Designing a minibinder against ribosomal protein uL18

A tyrosine stands out from one strand of bacterial large ribosomal subunit protein uL18, with a second tyrosine nearby and loops around them. This patch is the site for a helical minibinder of 66 residues. All structures and binding effects described here are computed, and none has been measured.

Target sequence: MKLKNRSSAKVTKRLKNKARIRKKVDGSAERPRLAVYRSGRHVYAQIIDDSTGKTLVSFSTLQGDIKAKNIDSAKKVGAELAKLALSKNIKNVVFDRSGYVFHGRVKAVADGAREAGLSF

Starting binder: PNTAFRIMRHAIRELLESPRPRSRRDRRELRRMLRKMERAARRGAPAAELERLAHQADRLIDRIFS

The two are predicted to dock like this:
């Protein structure tokens, strides 16, 4: 009876908190938002123009030969995303850790993107 | 819309435009997931629902490309 299948209320509360956090981190056409989604197997990163709601650039460990689940792979995702962004003349972004702690794979995406030439 | 939802919706769009999902069944499942996500966005679904849909999309992609 101690099995907690009632985490829906906690998830709903956290999703409302995410909406509040998203309100604080908002991208524009001039400085679009670099956002991250971390799954158990993959890391997804996108650069989003919040004024139009369009994704300008995307990359993930699902693409190419990048093996998931480690910091080096996440850093590669950041670097490859940055290369795509620079090819489209996108250099200045706002980094959105998307409710995650700025550590591990999330930090590695940021580090890789910055090292490859994005400014934030 | 929720960031995780937006990311996963775009990921499915890209997969459907690529040759990577080889199976007609897998493509059908991805299209069904995308339509569900698009309907939720159009009706202004609550953030909790959008987050659940993002996780459903994540699990679907993991299964197809496992």
């Amino acid at each position: 009876m101690k099995l907690k299948n009632r985490s829906s209320a906690k998830v709903t509360k956290r999703l409302k908190n995410k909406a509040r956090i998203r309100k604080k981190v908002d991208g524009s056409a001039e400085r679009p938002r670099l956002a991250v989604y971390r799954s158990g197997r993959h890391v997804y990163a996108q650069i989003i123009d919040d004024s139009t709601g369009k994704t300008l650039v995307s990359f993930s460990t699902l693409q190419g030969d990048i093996k998931a689940k480690n910091i080096d792979s996440a850093k590669k995702v950041g670097a490859e995303l940055a290369k795509l962004a620079l090819s489209k003349n996108i250099k200045n972004v706002v980094f959105d850790r998307s409710g995650y702690v700025f550590h591990g794979r999330v930090k590695a995406v940021a580090d890789g993107a910055r090292e490859a030439g994005l400014s934030f | 819309p929720n960031t995780a939802f937006r990311i996963m919706r775009h990921a499915i769009r890209e997969l459907l435009e690529s040759p990577r999902p080889r199976s007609r069944r897998d493509r059908r499942e991805l299209r069904r997931m995308l339509r569900k996500m698009e309907r939720a966005a159009r009706r202004g679904a609550p953030a909790a629902e959008l987050e659940r849909l993002a996780h459903q999309a994540d699990r679907l992609i993991d299964r197809i490309f496992s």

The first tyrosine is Tyr37 and its neighbour is Tyr44. The binder's helix 1 lies across them and reaches from the target's Arg33 to its Leu62, while helix 3 meets Tyr37 and the loop that follows it. Mutations are always in the binder. Each mutant is built on the baseline, meaning the best design so far, and compared with it.

Mutant 1. R20K/A47D changes the binder's Arg20, in a loop, and Ala47, in helix 3, neither of which has a lasting contact with the target. Under these mutations, predicted binding is better. Lys20 hydrogen bonds to the backbone of the target's Leu62, while Asp47 makes no regular contact. The new bond may secure the edge of the interface, though the two effects cannot be separated. This mutant becomes the baseline.

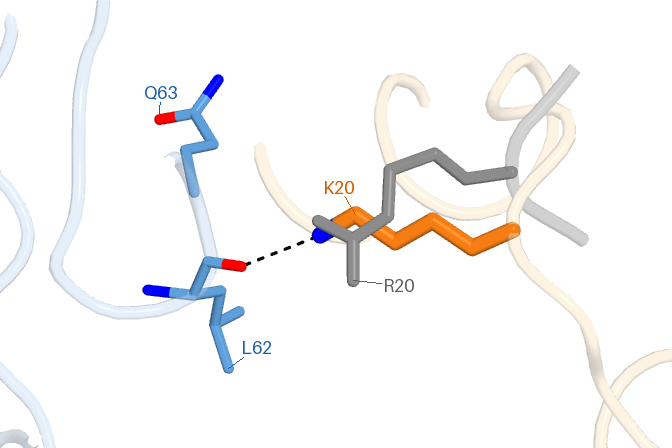
R20K beside target Leu62 and Gln63, with the old side chain gray, the new one orange and the target's residues blue. In every panel, a dashed line is a polar contact in that particular model; the text counts only contacts that most of the models share.

Mutant 2. E14K/H55R replaces Glu14 in helix 1, which hydrogen bonds to the target's Ser58, and His55 in helix 3, which rests against the target's Tyr37. When introduced into this binder, the pair has essentially no predicted effect on binding. Lys14 and Arg55 only graze those partners, which suggests that neither original contact is essential. The baseline stays.

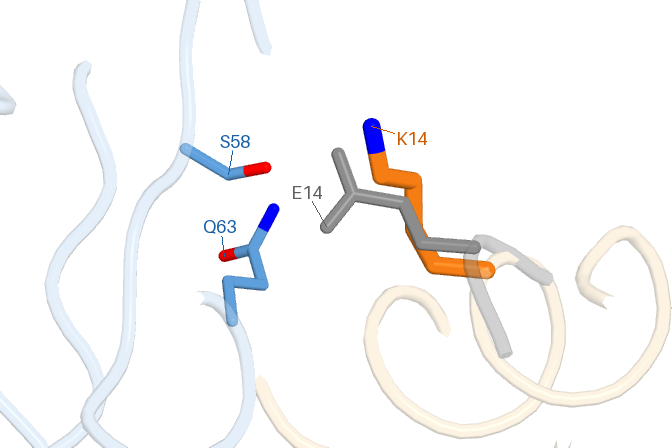
E14K with target Ser58 and Gln63.

Mutant 3. R6I/E51D alters Arg6 in helix 1, which forms a salt bridge with the target's Asp50 but also lies near its positively charged Arg33. The binder's Glu51, in helix 3, has no regular partner. The complex bearing these mutations is likely looser than with the baseline. Ile6 lies against the target's Ile48, Asp51 finds no partner, and the binder shifts on the site. Either mutation, or their combination, could be responsible, and the pair is dropped.

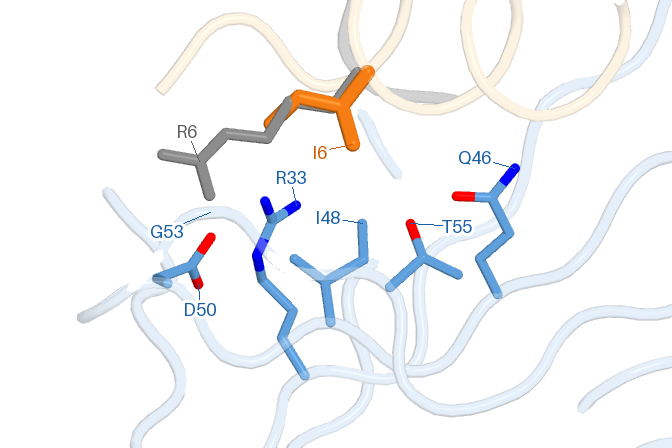
R6I amid target Arg33, Ile48 and Asp50.

Mutant 4. D58Y changes Asp58 in helix 3, which sits against the target's Tyr37 and hydrogen bonds to both it and Ser39. Under D58Y, predicted binding is far worse, and the mutation is discarded. The binder has no reliable placement on the target. A large aromatic ring probably cannot fit where the helix passes so close to Tyr37.

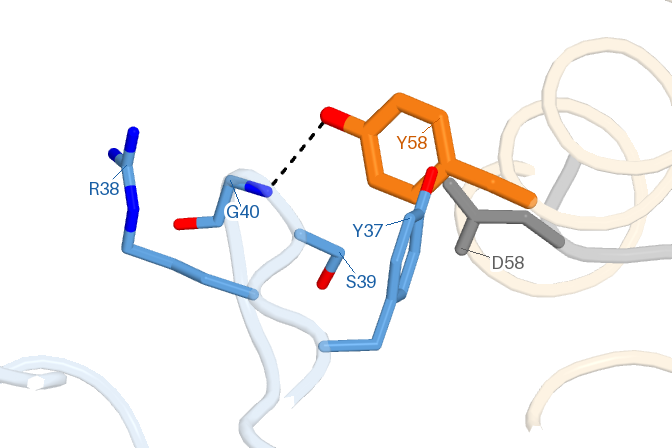
D58Y with target Tyr37, Arg38, Ser39 and Gly40.

Mutant 5. R52Y/D58Q again replaces Asp58, the partner of target Tyr37 and Ser39, along with Arg52, a helix 3 residue with no stable contact. Together they are predicted to impair binding, so neither is kept. The binder adopts another orientation, with Gln58 against the target's Ile48 and Tyr52 unengaged. Glutamine may also be too long for the space beside Tyr37, although R52Y could contribute.

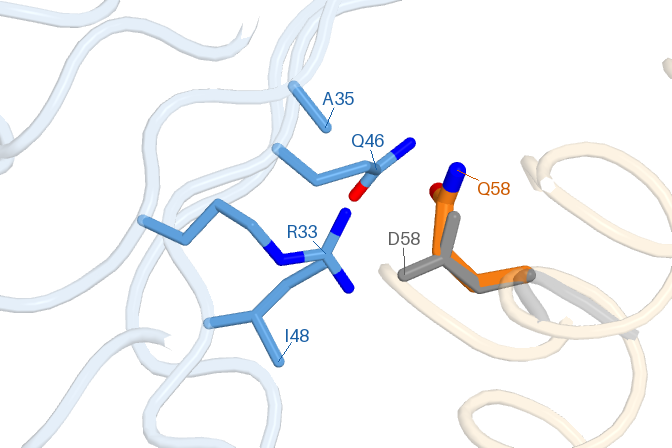
D58Q with target Arg33, Ala35, Gln46 and Ile48, the old and new binders superimposed.

Mutant 6. M8A shortens Met8 in helix 1, which lies against the target's Tyr37 and Tyr44. The complex bearing M8A is likely far looser than with the baseline, and no dependable binding mode emerges. A lone methyl group presumably leaves the two rings without enough nonpolar surface to meet. Met8 stays.

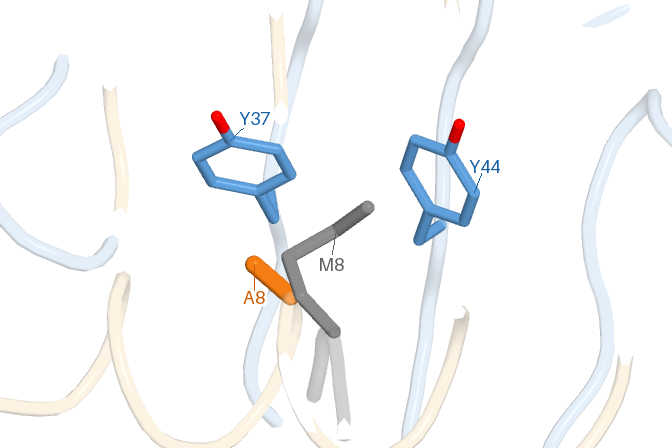
M8A beside target Tyr37 and Tyr44.

Mutant 7. A4G/R59K changes Ala4 in helix 1, whose methyl group meets the target's Tyr37, and Arg59 in helix 3, which has no consistent contact. Under this pair, modelled binding is worse. Gly4 hardly reaches Tyr37, Lys59 gains no partner, and the binder's Asp58 loses its hydrogen bond to Tyr37. Glycine removes packing surface and tends to destabilize helices, making it the likelier cause, though it is not tested alone. The baseline stands.

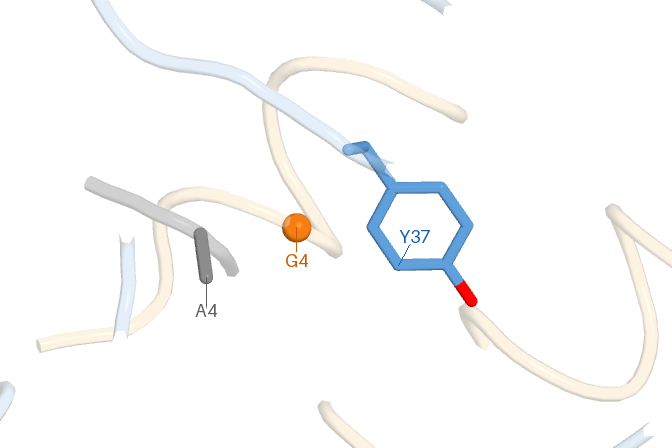
A4G next to target Tyr37.

Mutant 8. L15E replaces Leu15 in helix 1, which nestles against the target's Leu62. When introduced into this binder, L15E is predicted to impair binding severely, and it is set aside. The binder sits differently, and Glu15 has no lasting contact. A carboxylate is costly to remove from water, so it is probably a poor partner for the target's leucine.

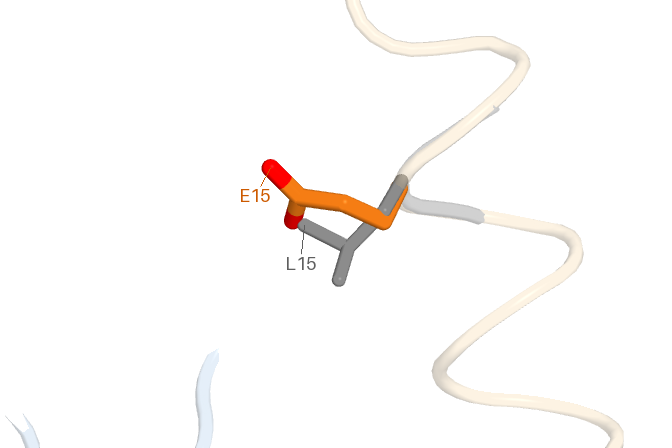
L15E, with the old and new binders superimposed.

Mutant 9. K20L/R52K replaces the binder's Lys20, which hydrogen bonds to the backbone of target Leu62, and its unengaged Arg52. The resulting complex is likely looser than with the baseline. Leu20 only brushes Leu62, and Lys52 has no regular contact. Leucine's side chain cannot donate a hydrogen bond, so the result fits a useful role for Lys20 without isolating it. Neither mutation is carried forward.

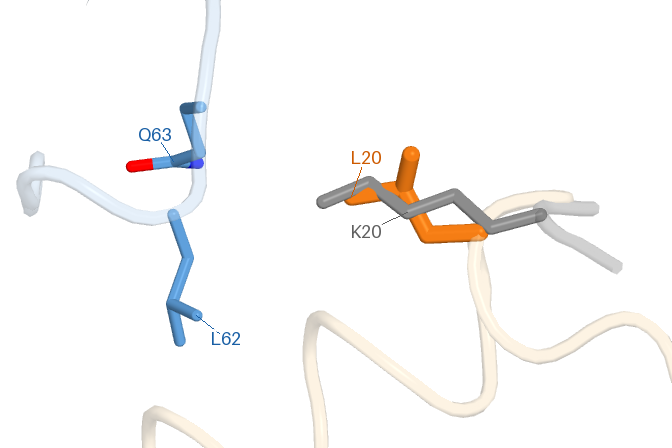
K20L with target Leu62 and Gln63.

Mutant 10. M8L/D58A changes Met8, which contacts both target tyrosines, and Asp58, which hydrogen bonds to target Tyr37 and Ser39. Under these mutations, predicted binding is far better. Leu8 still meets both rings, and Ala58 lies against Tyr37. The bonds from position 58 are gone, but the binder's Asp62 now hydrogen bonds to the target's Ser39 and to the backbone of Gly40 and Arg41.

A smaller residue at 58 may let helix 3 settle against this loop, consistent with the predicted losses for tyrosine and glutamine. Leucine at 8 may also help by offering similar nonpolar bulk with less flexibility. The credit cannot be divided, and both mutations enter the new baseline.

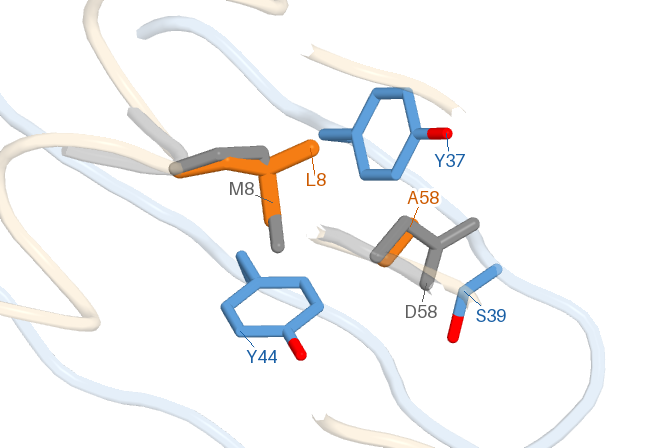
D58A and M8L with target Tyr37, Ser39 and Tyr44.

Mutant 11. I7E alters Ile7 in helix 1, which fits among the target's Ala35, Val36, Tyr37, Tyr44 and Gln46, and hydrogen bonds to Gln46 through its backbone. This mutation is predicted to impair binding greatly. The model cannot place the binder with any certainty, probably because a charge would be buried in a largely nonpolar hollow with nothing to balance it. Ile7 is retained.

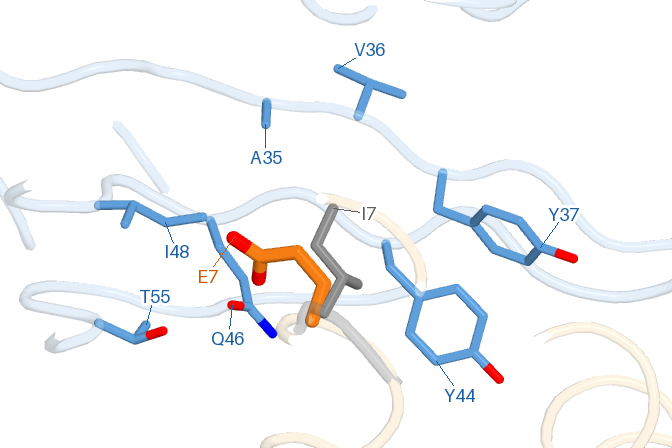
I7E among target Ala35, Val36, Tyr37, Tyr44 and Gln46, with mutant and baseline superimposed.

Mutant 12. L15H/D62L replaces Leu15, the partner of target Leu62, and Asp62 in helix 3, which hydrogen bonds to the target loop from Ser39 to Arg41. The complex bearing this pair is likely far looser than with the baseline, and its arrangement is uncertain. Histidine makes a nonpolar contact more polar, while leucine cannot accept the loop's hydrogen bonds. Either might explain the loss, and both are dropped.

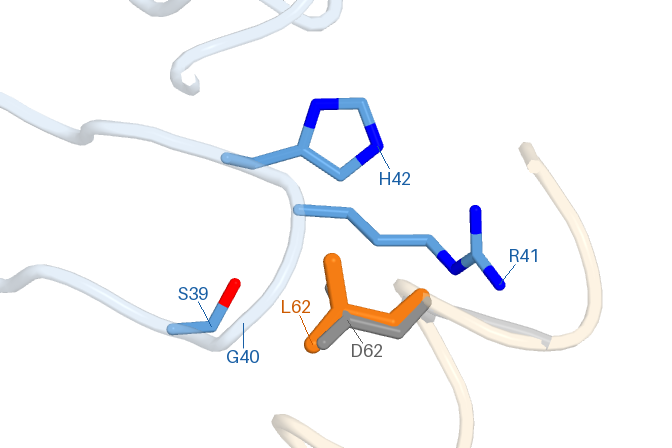
D62L with target Ser39, Gly40, Arg41 and His42, mutant and baseline superimposed.

Mutant 13. T3S/F65L changes Thr3 in helix 1, which hydrogen bonds to the target's Arg33, and Phe65 in the binder's tail, which rests on target Leu62 and makes a backbone hydrogen bond to His42. Under this pair, computed binding is far worse, so the baseline remains. Both replacements touch the target only lightly.

Elsewhere, the binder's Arg6 loses its salt bridge to target Asp50, Ile7 loses its bond to target Gln46, and His10 no longer rests against Gln46. New hydrogen bonds from the binder's His10 and His55, to target Ser58 and Tyr37 respectively, do not compensate. Trimming both ends of the interface may disturb what lies between, though neither mutation is isolated.

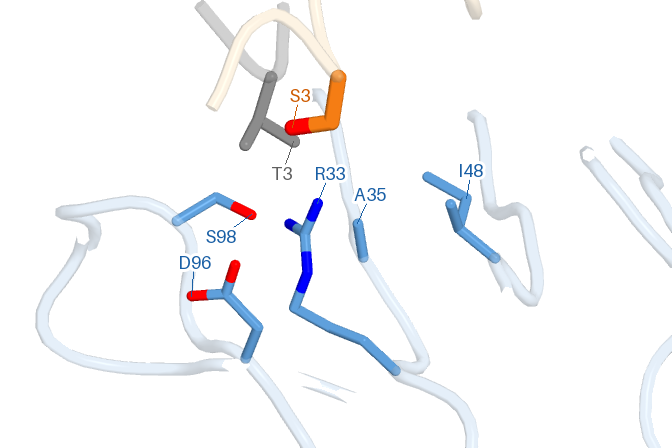
T3S with target Arg33, Ala35, Ile48, Asp96 and Ser98.

Mutant 14. R6Y/H55N replaces Arg6, which lies near target Arg33 and pairs with Asp50, and His55, which in this baseline only skims target Tyr37. When introduced into this binder, the pair is predicted to impair binding. Tyr6 makes a glancing contact with the target's Gln46, and Asn55 remains marginal to Tyr37. Giving up a salt bridge without gaining good packing may be the cost, although H55N could share the blame. Neither is kept.

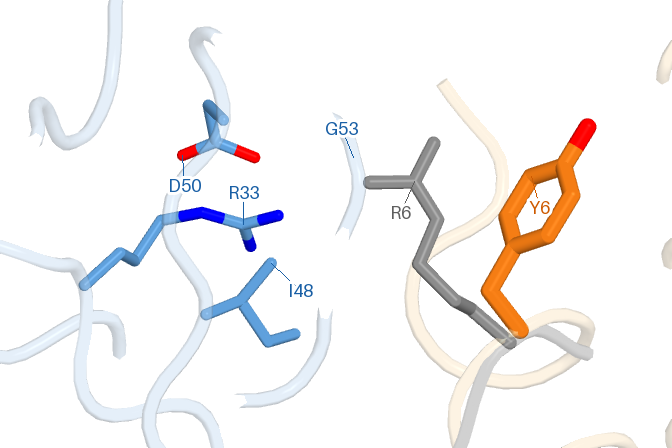
R6Y with target Arg33, Ile48, Asp50 and Gly53.

Mutant 15. I7Y/L8W enlarges Ile7, in the hollow beside the target's tyrosines, and Leu8, which lies against both rings. This complex is likely far looser than with the baseline, and the mutations are discarded. The binder takes a different position, with Tyr7 against target Ser60 and Gln63, hydrogen bonded to the former, and Trp8 against target Gln46 and Ser58. Together the aromatic side chains appear too bulky for the original fit.

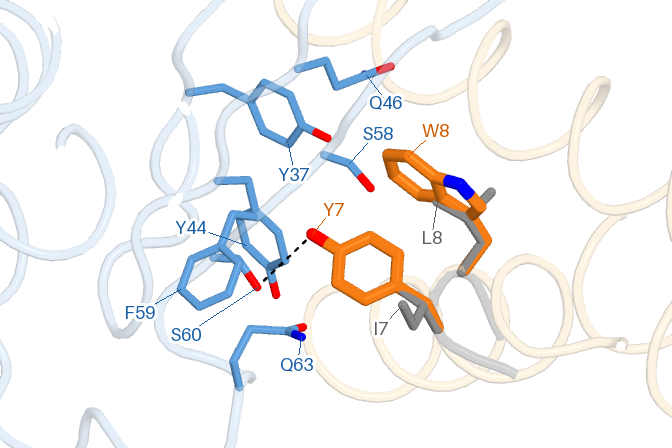
I7Y and L8W with target Tyr37, Tyr44, Gln46, Ser58, Ser60 and Gln63, the old and new binders superimposed.

Mutant 16. E14Q removes the charge from Glu14, which hydrogen bonds to the target's Ser58. Under E14Q, predicted binding is about the same. Gln14 preserves the bond, as an amide readily can. Taken with the lysine in mutant 2, this suggests that charge matters little here. The baseline keeps Glu14.

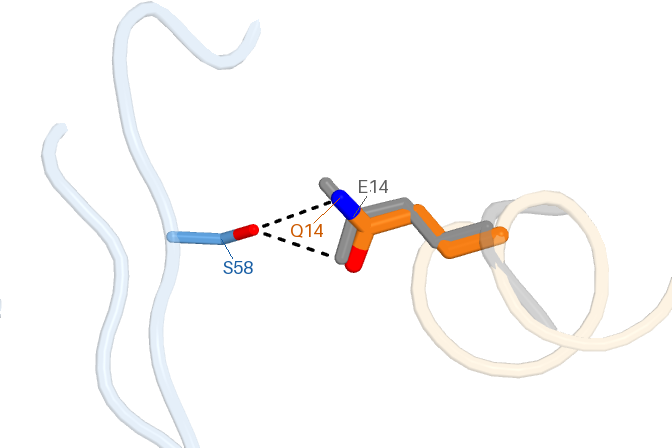
E14Q beside target Ser58.

Mutant 17. R6I, now alone, replaces the arginine that pairs with target Asp50 and lies close to target Arg33. When introduced into this binder, R6I is predicted to improve binding, and it joins the baseline. Ile6 settles against the target's Ile48. Nonpolar packing and relief from like-charge repulsion appear to outweigh the lost salt bridge, whereas tyrosine found no such packing. Mutant 3 made the same contact yet fared worse, perhaps because it also carried E51D or because it lacked M8L/D58A.

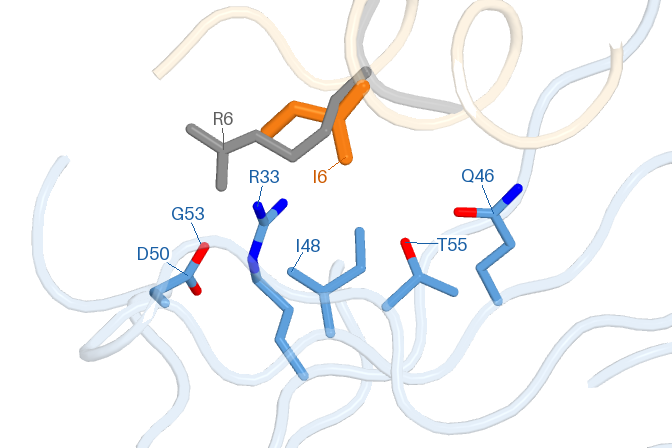
R6I with target Arg33, Gln46, Ile48 and Asp50.

Mutant 18. A11E/S66P changes Ala11 in helix 1, which sits against the target's Tyr44, and the terminal Ser66, which touches target Arg41. The complex bearing these mutations is likely far looser than with the baseline, and no credible placement is found. Glutamate probably crowds Tyr44 with a charged group, while proline may distort the tail. The pair is dropped.

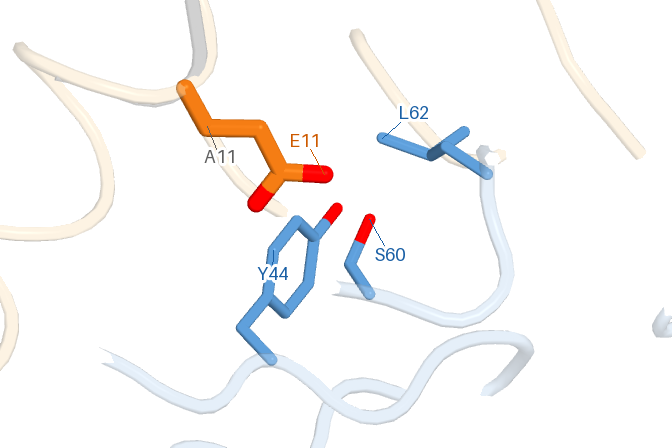
A11E with target Tyr44, Ser60 and Leu62, mutant and baseline superimposed.

Mutant 19. A11E/M33L changes the same alanine against target Tyr44, together with the binder's Met33 in helix 2, which has no regular target contact. Under this pair, predicted binding is far worse. The binder relocates, and Glu11 forms salt bridges with the target's Arg14 and Lys18 while touching its Leu15 and Tyr37. The binder's Leu33 remains unengaged. A11E is common to two large predicted losses, so it is the likely cause, and neither mutation is kept.

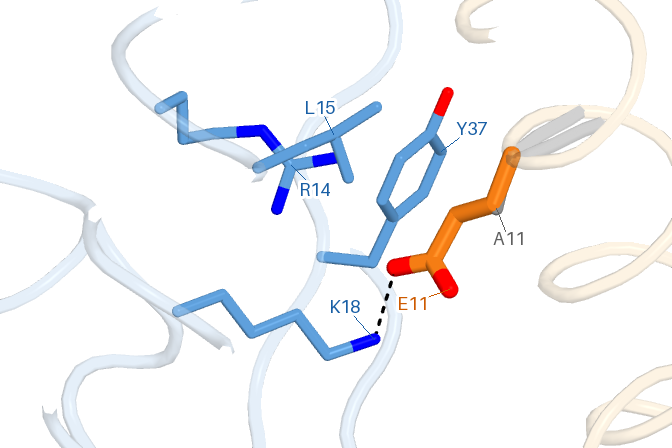
A11E with target Arg14, Leu15, Lys18 and Tyr37, the old and new binders superimposed.

The best design overall is mutant 17, which carries R6I/M8L/R20K/A47D/D58A. It is predicted to bind far better than the starting design, and its interface is modelled with confidence.

Final binder: PNTAFIILRHAIRELLESPKPRSRRDRRELRRMLRKMERAARRGAPDAELERLAHQAARLIDRIFS

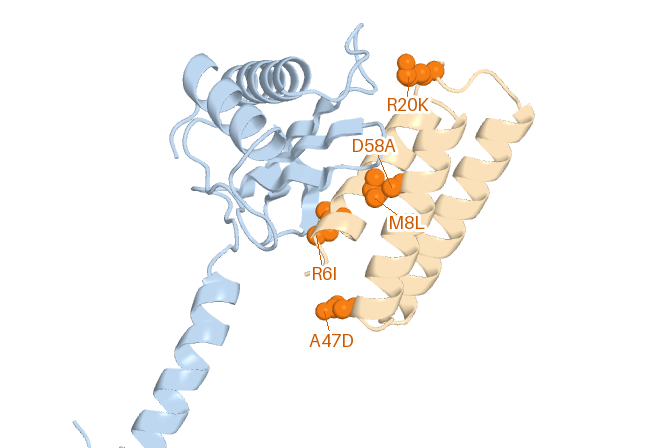
The whole final complex, with the target pale blue, the binder pale orange and the side chains that differ from the start as orange spheres.

The predictions favor a close, nonpolar fit around the target's Tyr37 and Tyr44. On the binder, that means medium-sized aliphatic side chains at Ile7 and Leu8, with small ones at Ala4, Ala11 and Ala58, where the helices approach the rings. On either side, they favor the binder's Ile6 against target Ile48 and its Leu15 against target Leu62.

The favored polar contacts lie at the rim. The binder's Asp62 accepts hydrogen bonds from the target loop at Ser39 to Arg41, and its Lys20 donates one to the backbone of target Leu62. Binder Thr3 and Phe65 appear worth keeping, though the evidence for all these rim positions comes from paired mutations. Position 14 seems tolerant of different polar side chains.

The predictions argue against negative charge at binder positions 7, 11 and 15, against large rings at 58 or at 7 and 8 together, and against shrinking position 8 to alanine or position 4 to glycine. A salt bridge or hydrogen bond can be worth giving up when the replacement fits the target's surface better.